A cysteine lay midway along the target strand that paired with this 94-residue minibinder, between hydrophobic patches on neighbouring helices. The target was a helix-turn-helix domain-containing protein from Bacillota, possibly just one domain of it.

Target sequence: MKFQKLYTVDDIAMMTGLTSRTIRNYLKDGKLKGKKIGAQWRFTEEDISALFTDKSFENEVTVSKNKMVIDFLEAKEQSKVSICSIVDYPCRDRKVVENICQEMIEQVNSYKNKDEIKFSYQYLKEEGKARFIVIGIPEKVIELLNKIK

Starting binder: EDAIIYVIIDKNGRIVIYVPLKAPAKSIADFVKELIEEIKKAGLDDIKKAKDKKEAIKAARKVAEALRPKYELILIPVEKDGKVGFLLKAKPKQ

Computed backbone of the complex, before any changes:
Amino acid sequence: MKFQKLYTVDDIAMMTGLTSRTIRNYLKDGKLKGKKIGAQWRFTEEDISALFTDKSFENEVTVSKNKMVIDFLEAKEQSKVSICSIVDYPCRDRKVVENICQEMIEQVNSYKNKDEIKFSYQYLKEEGKARFIVIGIPEKVIELLNKIK
Amino acid sequence: EDAIIYVIIDKNGRIVIYVPLKAPAKSIADFVKELIEEIKKAGLDDIKKAKDKKEAIKAARKVAEALRPKYELILIPVEKDGKVGFLLKAKPKQ
Repeated sequence: MKFQKLYTVDDIAMMTGLTSRTIRNYLKDGKLKGKKIGAQWRFTEEDISALFTDKSFENEVTVSKNKMVIDFLEAKEQSKVSICSIVDYPCRDRKVVENICQEMIEQVNSYKNKDEIKFSYQYLKEEGKARFIVIGIPEKVIELLNKIK
Repeated sequence: EDAIIYVIIDKNGRIVIYVPLKAPAKSIADFVKELIEEIKKAGLDDIKKAKDKKEAIKAARKVAEALRPKYELILIPVEKDGKVGFLLKAKPKQ
């Protein structure tokens, strides 16, 4: 006989690294579902997984990104390992992150075969962060990411 | 400060790594490099040959166990069109 494990708000906070306040806000917003048993909320593993589903992840990445990420996810089968790295870097000094972007441009221009690497840069002013999207073979992706200090 | 890192892997060897905030605290490139190496070593072939969600999740757990000393895993048991996903809780490296 199997018993389904039930989790508390504190359990989810420990598992995710989110605060209990954030978890309770997710309950309030309907992003997280559960049942109140006695004085405490209880959650199944499926309830927790729904918070972080593939659809939720795809919506967050593809909706907030650009057609490069969509094209990467929809690309035809390839024989080489390919990486799409999306990095949100909090920095309210836009000039600092623009210098990082310039270093990435210079690195890309130094490659003989530029077809193995692409990147985009976007400053998200309202959130105070830069978004770097770097797509290519692992070695070149890592070289560009090294410009983010 | 901890962040939740999203990883999606498909059967074509395409890997998406989403770092929504600055984490780990020092070197995003080193973090991504380590992640790619562990996926290639322990999980990528198993993910490619996985026949169902159960096998794909098992392959993803092997990758996560290799990263356990630094990270906590919240496995998203998603298998769709050959994709499997998981979450990592990043910790600052001392």

All structures and shifts in affinity here came from computation, with no experiment to confirm them. Each variant was made from, and compared with, the best design so far, called the reference.

## Glu79→Lys

Glu79, on the binder's third strand, had no steady contact with the target. With Lys there, predicted affinity was higher, and the variant became the reference. Lys79 rested against target Asp54 and hydrogen-bonded to it through the backbone. A positive charge probably suited the acidic surroundings better, although no salt bridge appeared.

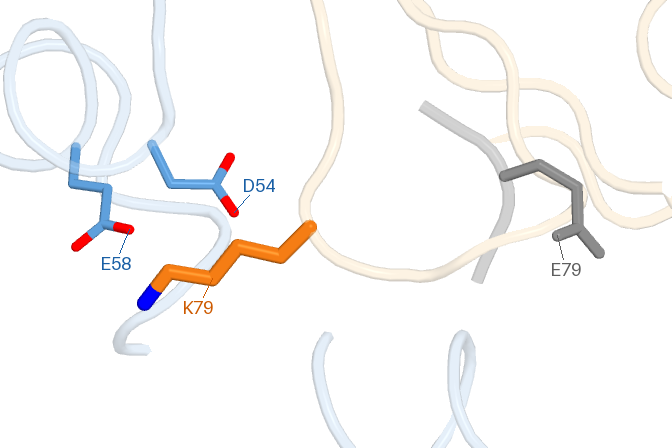
Glu79→Lys near target Asp54 and Glu58, with the old side chain gray, the new one orange and target residues blue. Here and below, any dashes link polar atoms that lie close in one sampled model; the text follows the consensus of the predictions, so the two can differ.

## Ile15→Ser

Binder Ile15, on the second strand, made backbone hydrogen bonds with target Ser82 and Cys84 and packed against Ile83. Ser gave much lower predicted affinity. No reliable binding arrangement emerged, suggesting that the strand pairing needed the support of a hydrophobic side chain.

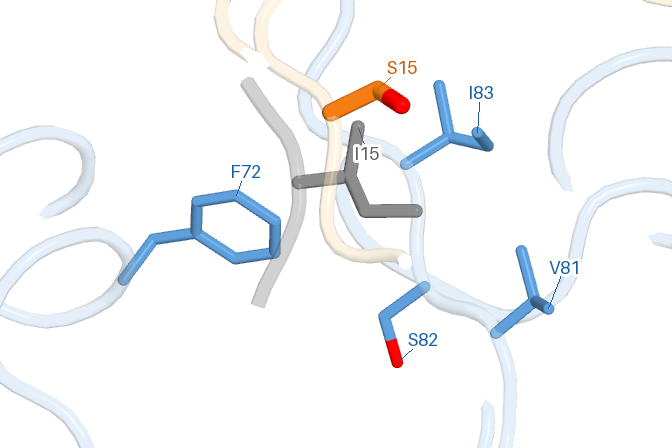
Ile15→Ser with target Phe72, Val81, Ser82 and Ile83.

## Ala29→Ser

In the binder's first helix, Ala29 sat against target Leu145 and Asn146. Predicted affinity was much lower with Ser. The new residue kept both neighbours and hydrogen-bonded to Asn146, but contacts with target Leu73 and Ala75 disappeared elsewhere. The bond may not have repaid the cost of burying a hydroxyl beside leucine.

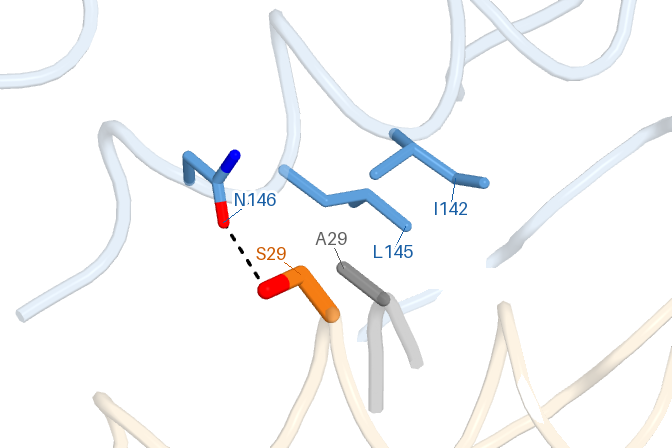
Ala29→Ser with target Ile142, Leu145 and Asn146.

## Tyr6→Glu

Tyr6, on the binder's first strand, lay against target Phe57 and Val61. The Glu variant had higher predicted affinity and took over as the reference. Glu6 only grazed target Val61 and Thr62, while binder Leu21 gained contacts with target Asp88, Tyr89 and Pro90, and binder Gly13 lost its backbone bond to target Ser82. Removing the ring may have let the binder settle differently.

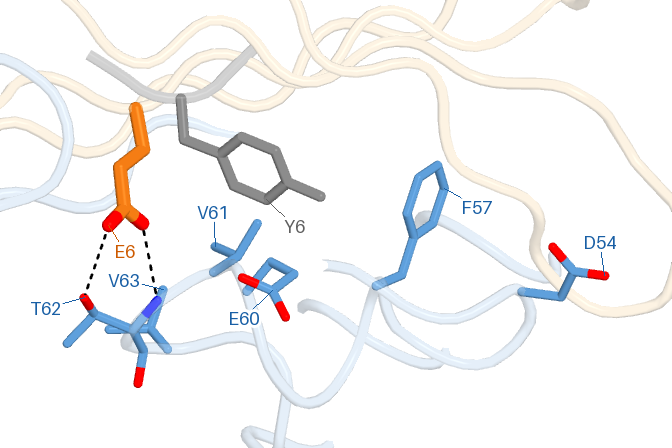
Tyr6→Glu with target Phe57, Val61, Thr62 and their neighbours.

## Leu21→Lys

From a binder loop, Leu21 reached target Asp88, Tyr89, Pro90 and Lys129. Changing it to Lys left predicted affinity much lower. Lys21 touched Pro90 and formed a backbone bond with Asp88, but lost Tyr89 and Lys129. A charged tip was probably a poor match for this partly nonpolar patch, which already held a lysine.

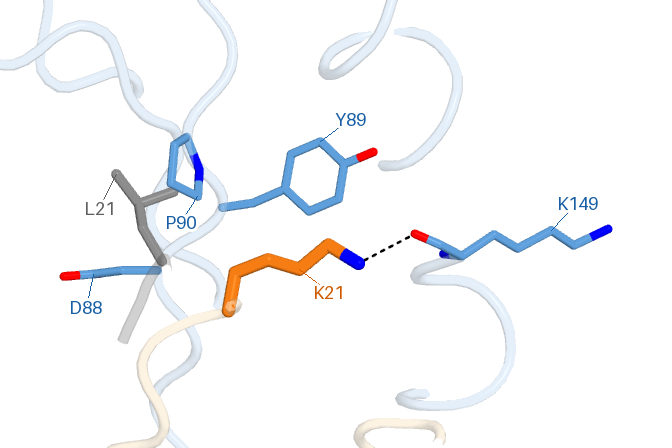
Leu21→Lys with target Asp88, Tyr89, Pro90 and Lys149.

## Ile15→His

Here His replaced the binder isoleucine that paired with target Ser82 and Cys84 and leaned on Ile83. Predicted affinity was much lower. As with Ser, the complex could not be modelled with confidence. Both replacements were more polar and lacked isoleucine's strand-favouring branch, which may explain the shared result.

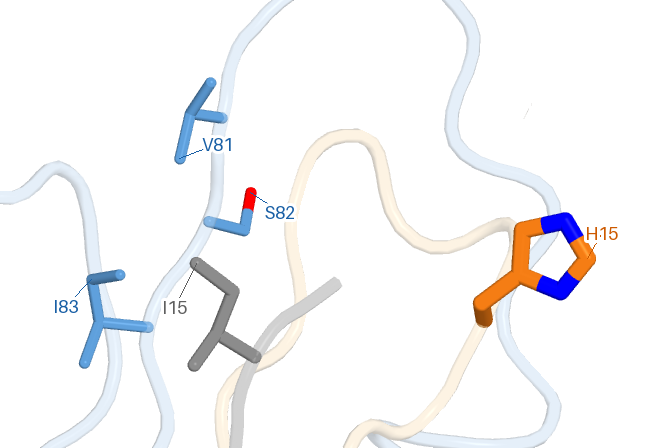
Ile15→His with target Val81, Ser82 and Ile83.

## Ile8→Met

Ile8, on the binder's first strand, made no persistent target contact in this reference. Much lower predicted affinity followed its replacement by Met. Met8 reached target Leu73, but binder Tyr18 lost target Val63 and binder Leu21 lost target Tyr89. The longer, more flexible side chain may have disturbed how the sheet sat.

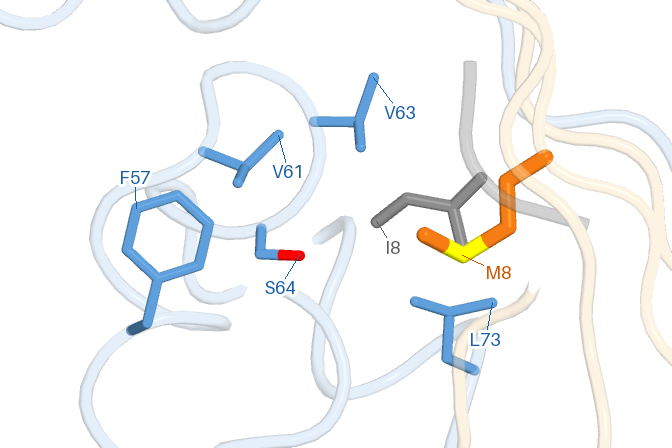
Ile8→Met with target Phe57, Val61, Val63, Ser64 and Leu73.

## Ala29→Lys

Lys was placed where binder Ala29 met target Leu145 and Asn146. The variant's predicted affinity was much lower, and no trustworthy docking was found. Taken with the Ser result, this suggested a snug site that accepted polar groups poorly and had little room for a long chain.

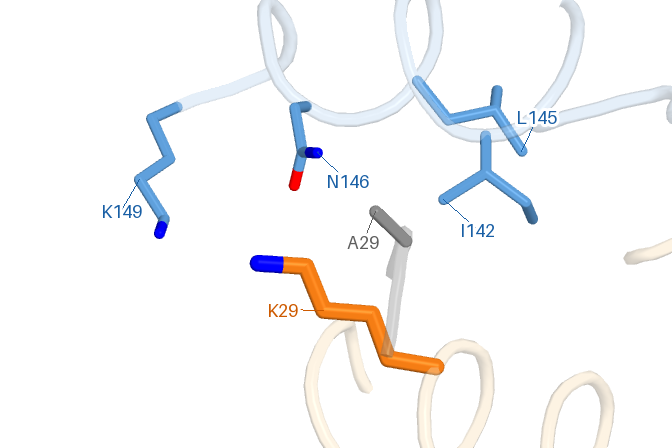
Ala29→Lys with target Ile142, Leu145, Asn146 and Lys149.

## Lys79→Asp

By this stage, binder Lys79 no longer touched the target consistently. With Asp in its place, predicted affinity was much lower. Asp79 made no lasting contact either, so contacts did not explain the result. Both Glu and Asp had now trailed Lys, consistent with repulsion from target Asp54.

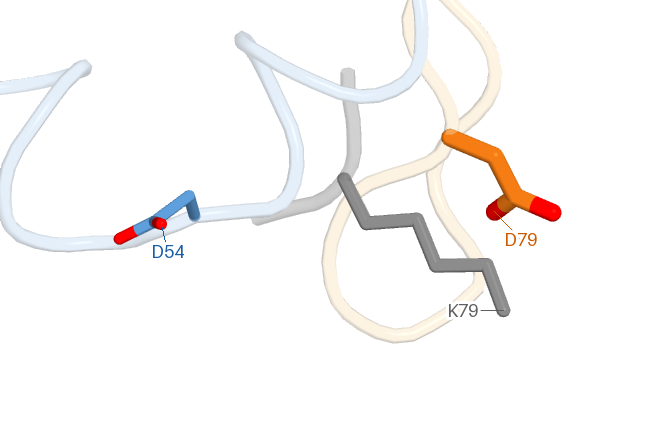
Lys79→Asp near target Asp54.

## Arg61→Ala

Arg61, in the binder's third helix, formed salt bridges with target Glu45 and Glu46. Ala gave lower predicted affinity. The binder shifted, with Ala61 against target Met14 and new hydrogen bonds to target Met15 and Thr16 elsewhere. These apparently did not make up for the lost charge pairing.

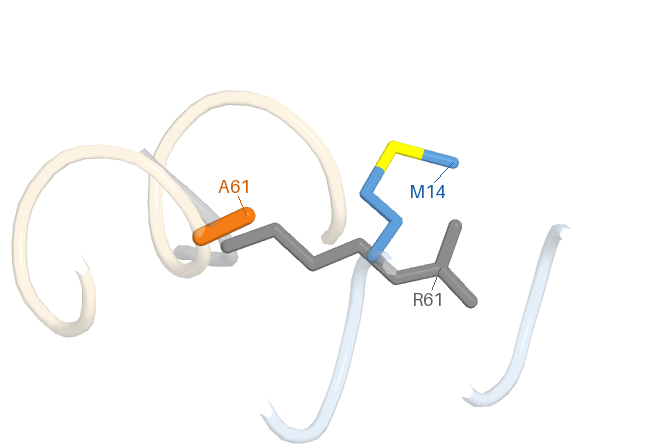
Arg61→Ala near target Met14.

## Leu73→Met

Binder Leu73, on the third strand, hydrogen-bonded through its backbone to target Tyr7. Predicted affinity came out much lower for Met. The new residue merely brushed target Tyr7 and Glu45, and the bond was gone. Met may have held the strand less firmly, though the contacts hardly accounted for so large an effect.

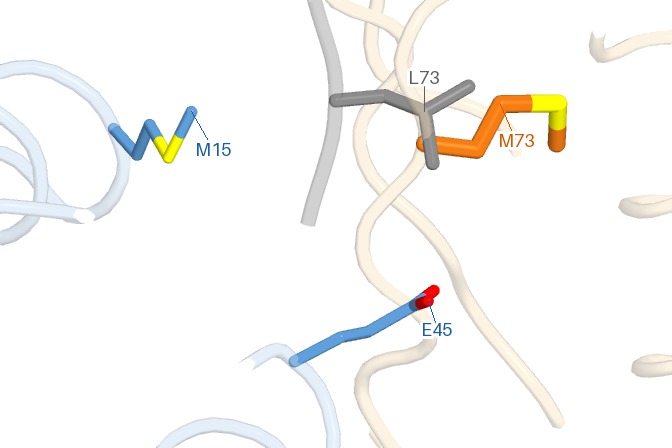
Leu73→Met with target Met15 and Glu45.

## Gly85→Phe

Gly85, on the binder's fourth strand, had no side chain and no regular target partner. Phe brought higher predicted affinity, and this variant became the reference. Its ring packed against target Phe57 and Leu73, probably filling a hydrophobic gap. Binder Glu6 also gained contact with target Thr62, and binder Lys89 bonded to the backbone of target Glu60.

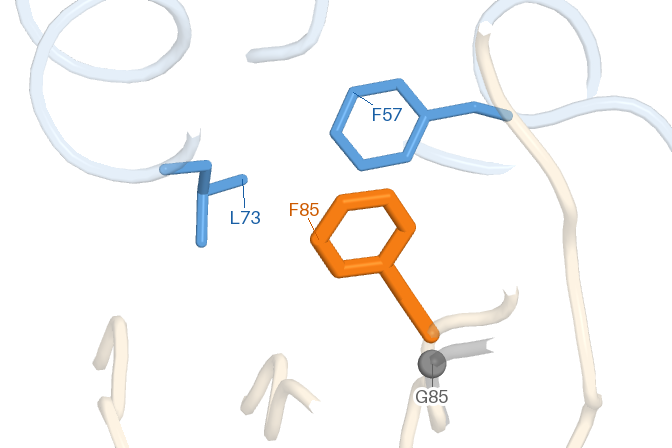
Gly85→Phe with target Phe57 and Leu73.

## Ile57→Phe

The binder's Ile57, in the third helix, did not steadily engage the target. Predicted affinity was about the same with Phe, so the reference stayed. The ring only skimmed target Met15, and small contacts were traded elsewhere. The extra bulk seemed to find little to bury.

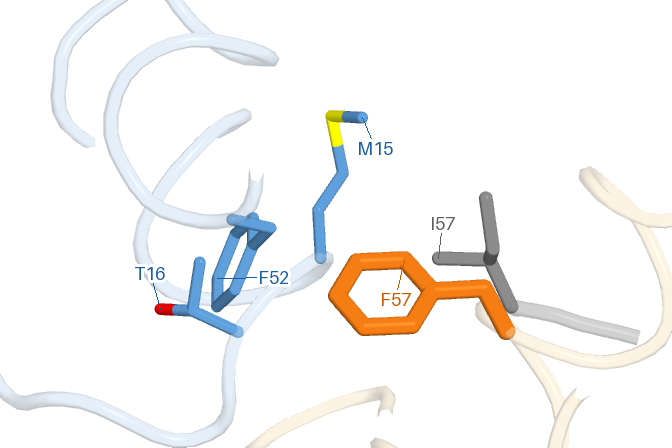
Binder Ile57→Phe with target Met15, Thr16 and Phe52.

## Leu75→Pro

Leu75 lay on the binder's third strand without a stable target contact. The Pro variant showed much lower predicted affinity. Pro75 also found no partner, but the binder moved, and its Ile8, Val78 and Lys80 all lost target Phe57. Proline lacks a backbone NH and probably distorted the strand.

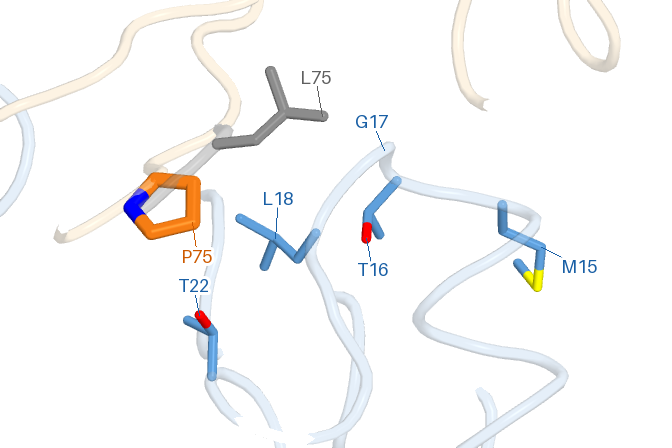
Leu75→Pro with target Met15, Thr16, Gly17, Leu18 and Thr22.

## Leu21→Pro

Pro replaced the binder's loop leucine, which touched target Asp88, Tyr89, Pro90 and Lys129. Predicted affinity was essentially unchanged, and the replacement was not kept. Pro21 retained only Asp88 and Pro90. Since Lys had also lost Tyr89 and Lys129, staying nonpolar seemed to matter more than reaching those residues.

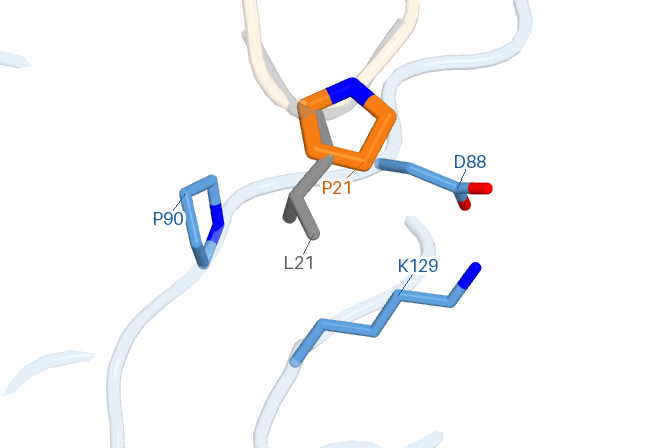
Leu21→Pro with target Asp88, Pro90 and Lys129.

## Ile36→Trp

Ile36, in the binder's first helix, rested on target Ile83. Trp made no clear difference to predicted affinity and was not carried forward. It kept Ile83 and added target Pro138, while binder Ile8, Ile15 and Val32 lost packing against the target. The gain and losses may have cancelled.

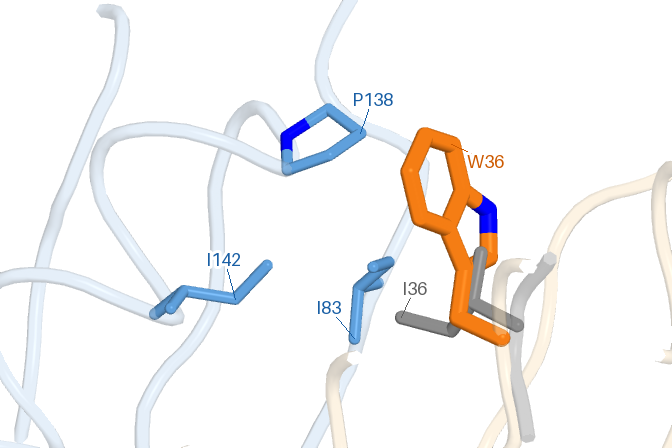
Ile36→Trp with target Ile83, Pro138 and Ile142.

## Glu6→Tyr

Binder Glu6 now packed against target Val61 and Thr62 and hydrogen-bonded to the side chain and backbone of Thr62. Restoring Tyr resulted in much lower predicted affinity. Tyr6 found no steady partner, the binder shifted, and its Ile8 and Val78 lost target Phe57. The ring could not replace those bonds and may have crowded the patch now shared with binder Phe85.

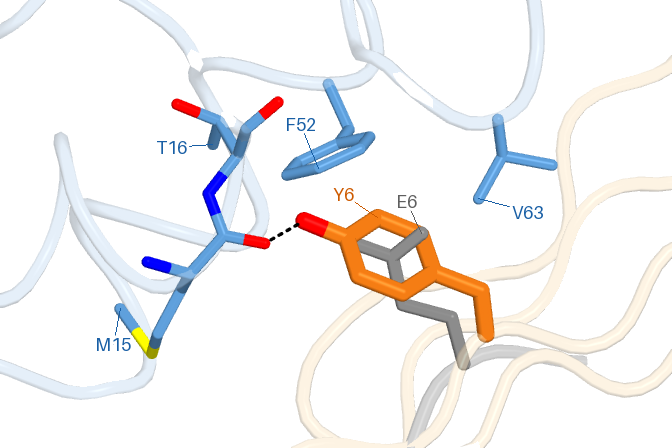
Glu6→Tyr with target Met15, Thr16, Phe52 and Val63.

## Leu75→Phe

Phe was tried in place of binder Leu75, which had no settled contact with the target. Predicted affinity was lower. Phe75 made a backbone hydrogen bond with target Glu45, and the contacts offered no explanation for the decline. Like Pro, it may have fitted the binder's own fold less well than Leu.

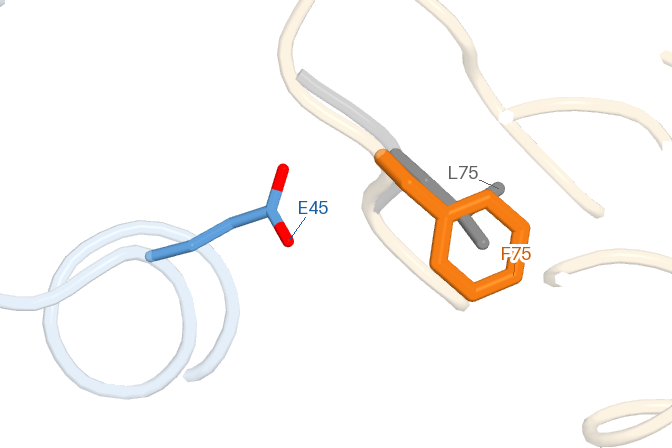
Leu75→Phe near target Glu45.

## What the predictions favor

The best design was Tyr6→Glu + Glu79→Lys + Gly85→Phe. Its predicted affinity was much higher than that of the starting binder, and its interface was modelled with confidence.

Final binder: EDAIIEVIIDKNGRIVIYVPLKAPAKSIADFVKELIEEIKKAGLDDIKKAKDKKEAIKAARKVAEALRPKYELILIPVKKDGKVFFLLKAKPKQ

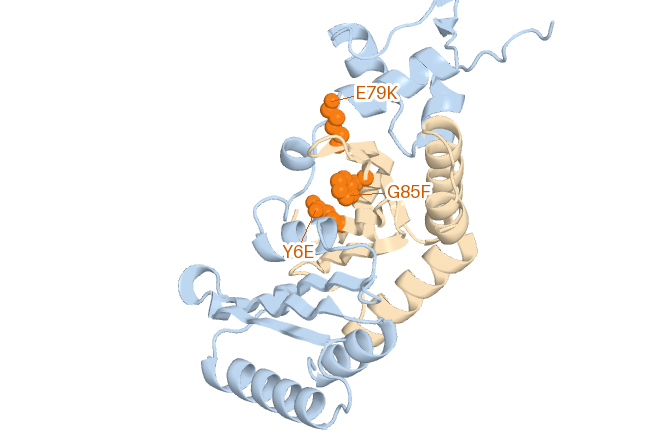
The final complex, with the target pale blue, the binder pale orange and side chains that differ from the start as orange spheres.

The predictions favored a binder strand paired with target Ser82 to Asp88 through binder Ile15, Ile17 and Val19, with a branched hydrophobic residue at 15 against target Ile83. On one side, binder Val32 and a small, nonpolar Ala29 met the target helix carrying Leu145. On the other, an aromatic ring at binder 85 covered target Phe57 and Leu73, with Ile preferred to Met at 8.

Around that core, they favored Glu over Tyr at binder 6 for bonding to target Thr62, Lys at 79, Arg at 61, and nonpolar Leu or Pro at 21. They disfavored polar residues at binder 15 and 29, Lys at 21, acids at 79, and the replacements tried for binder Leu73 and Leu75. Larger rings at binder 36 and 57 brought no predicted benefit.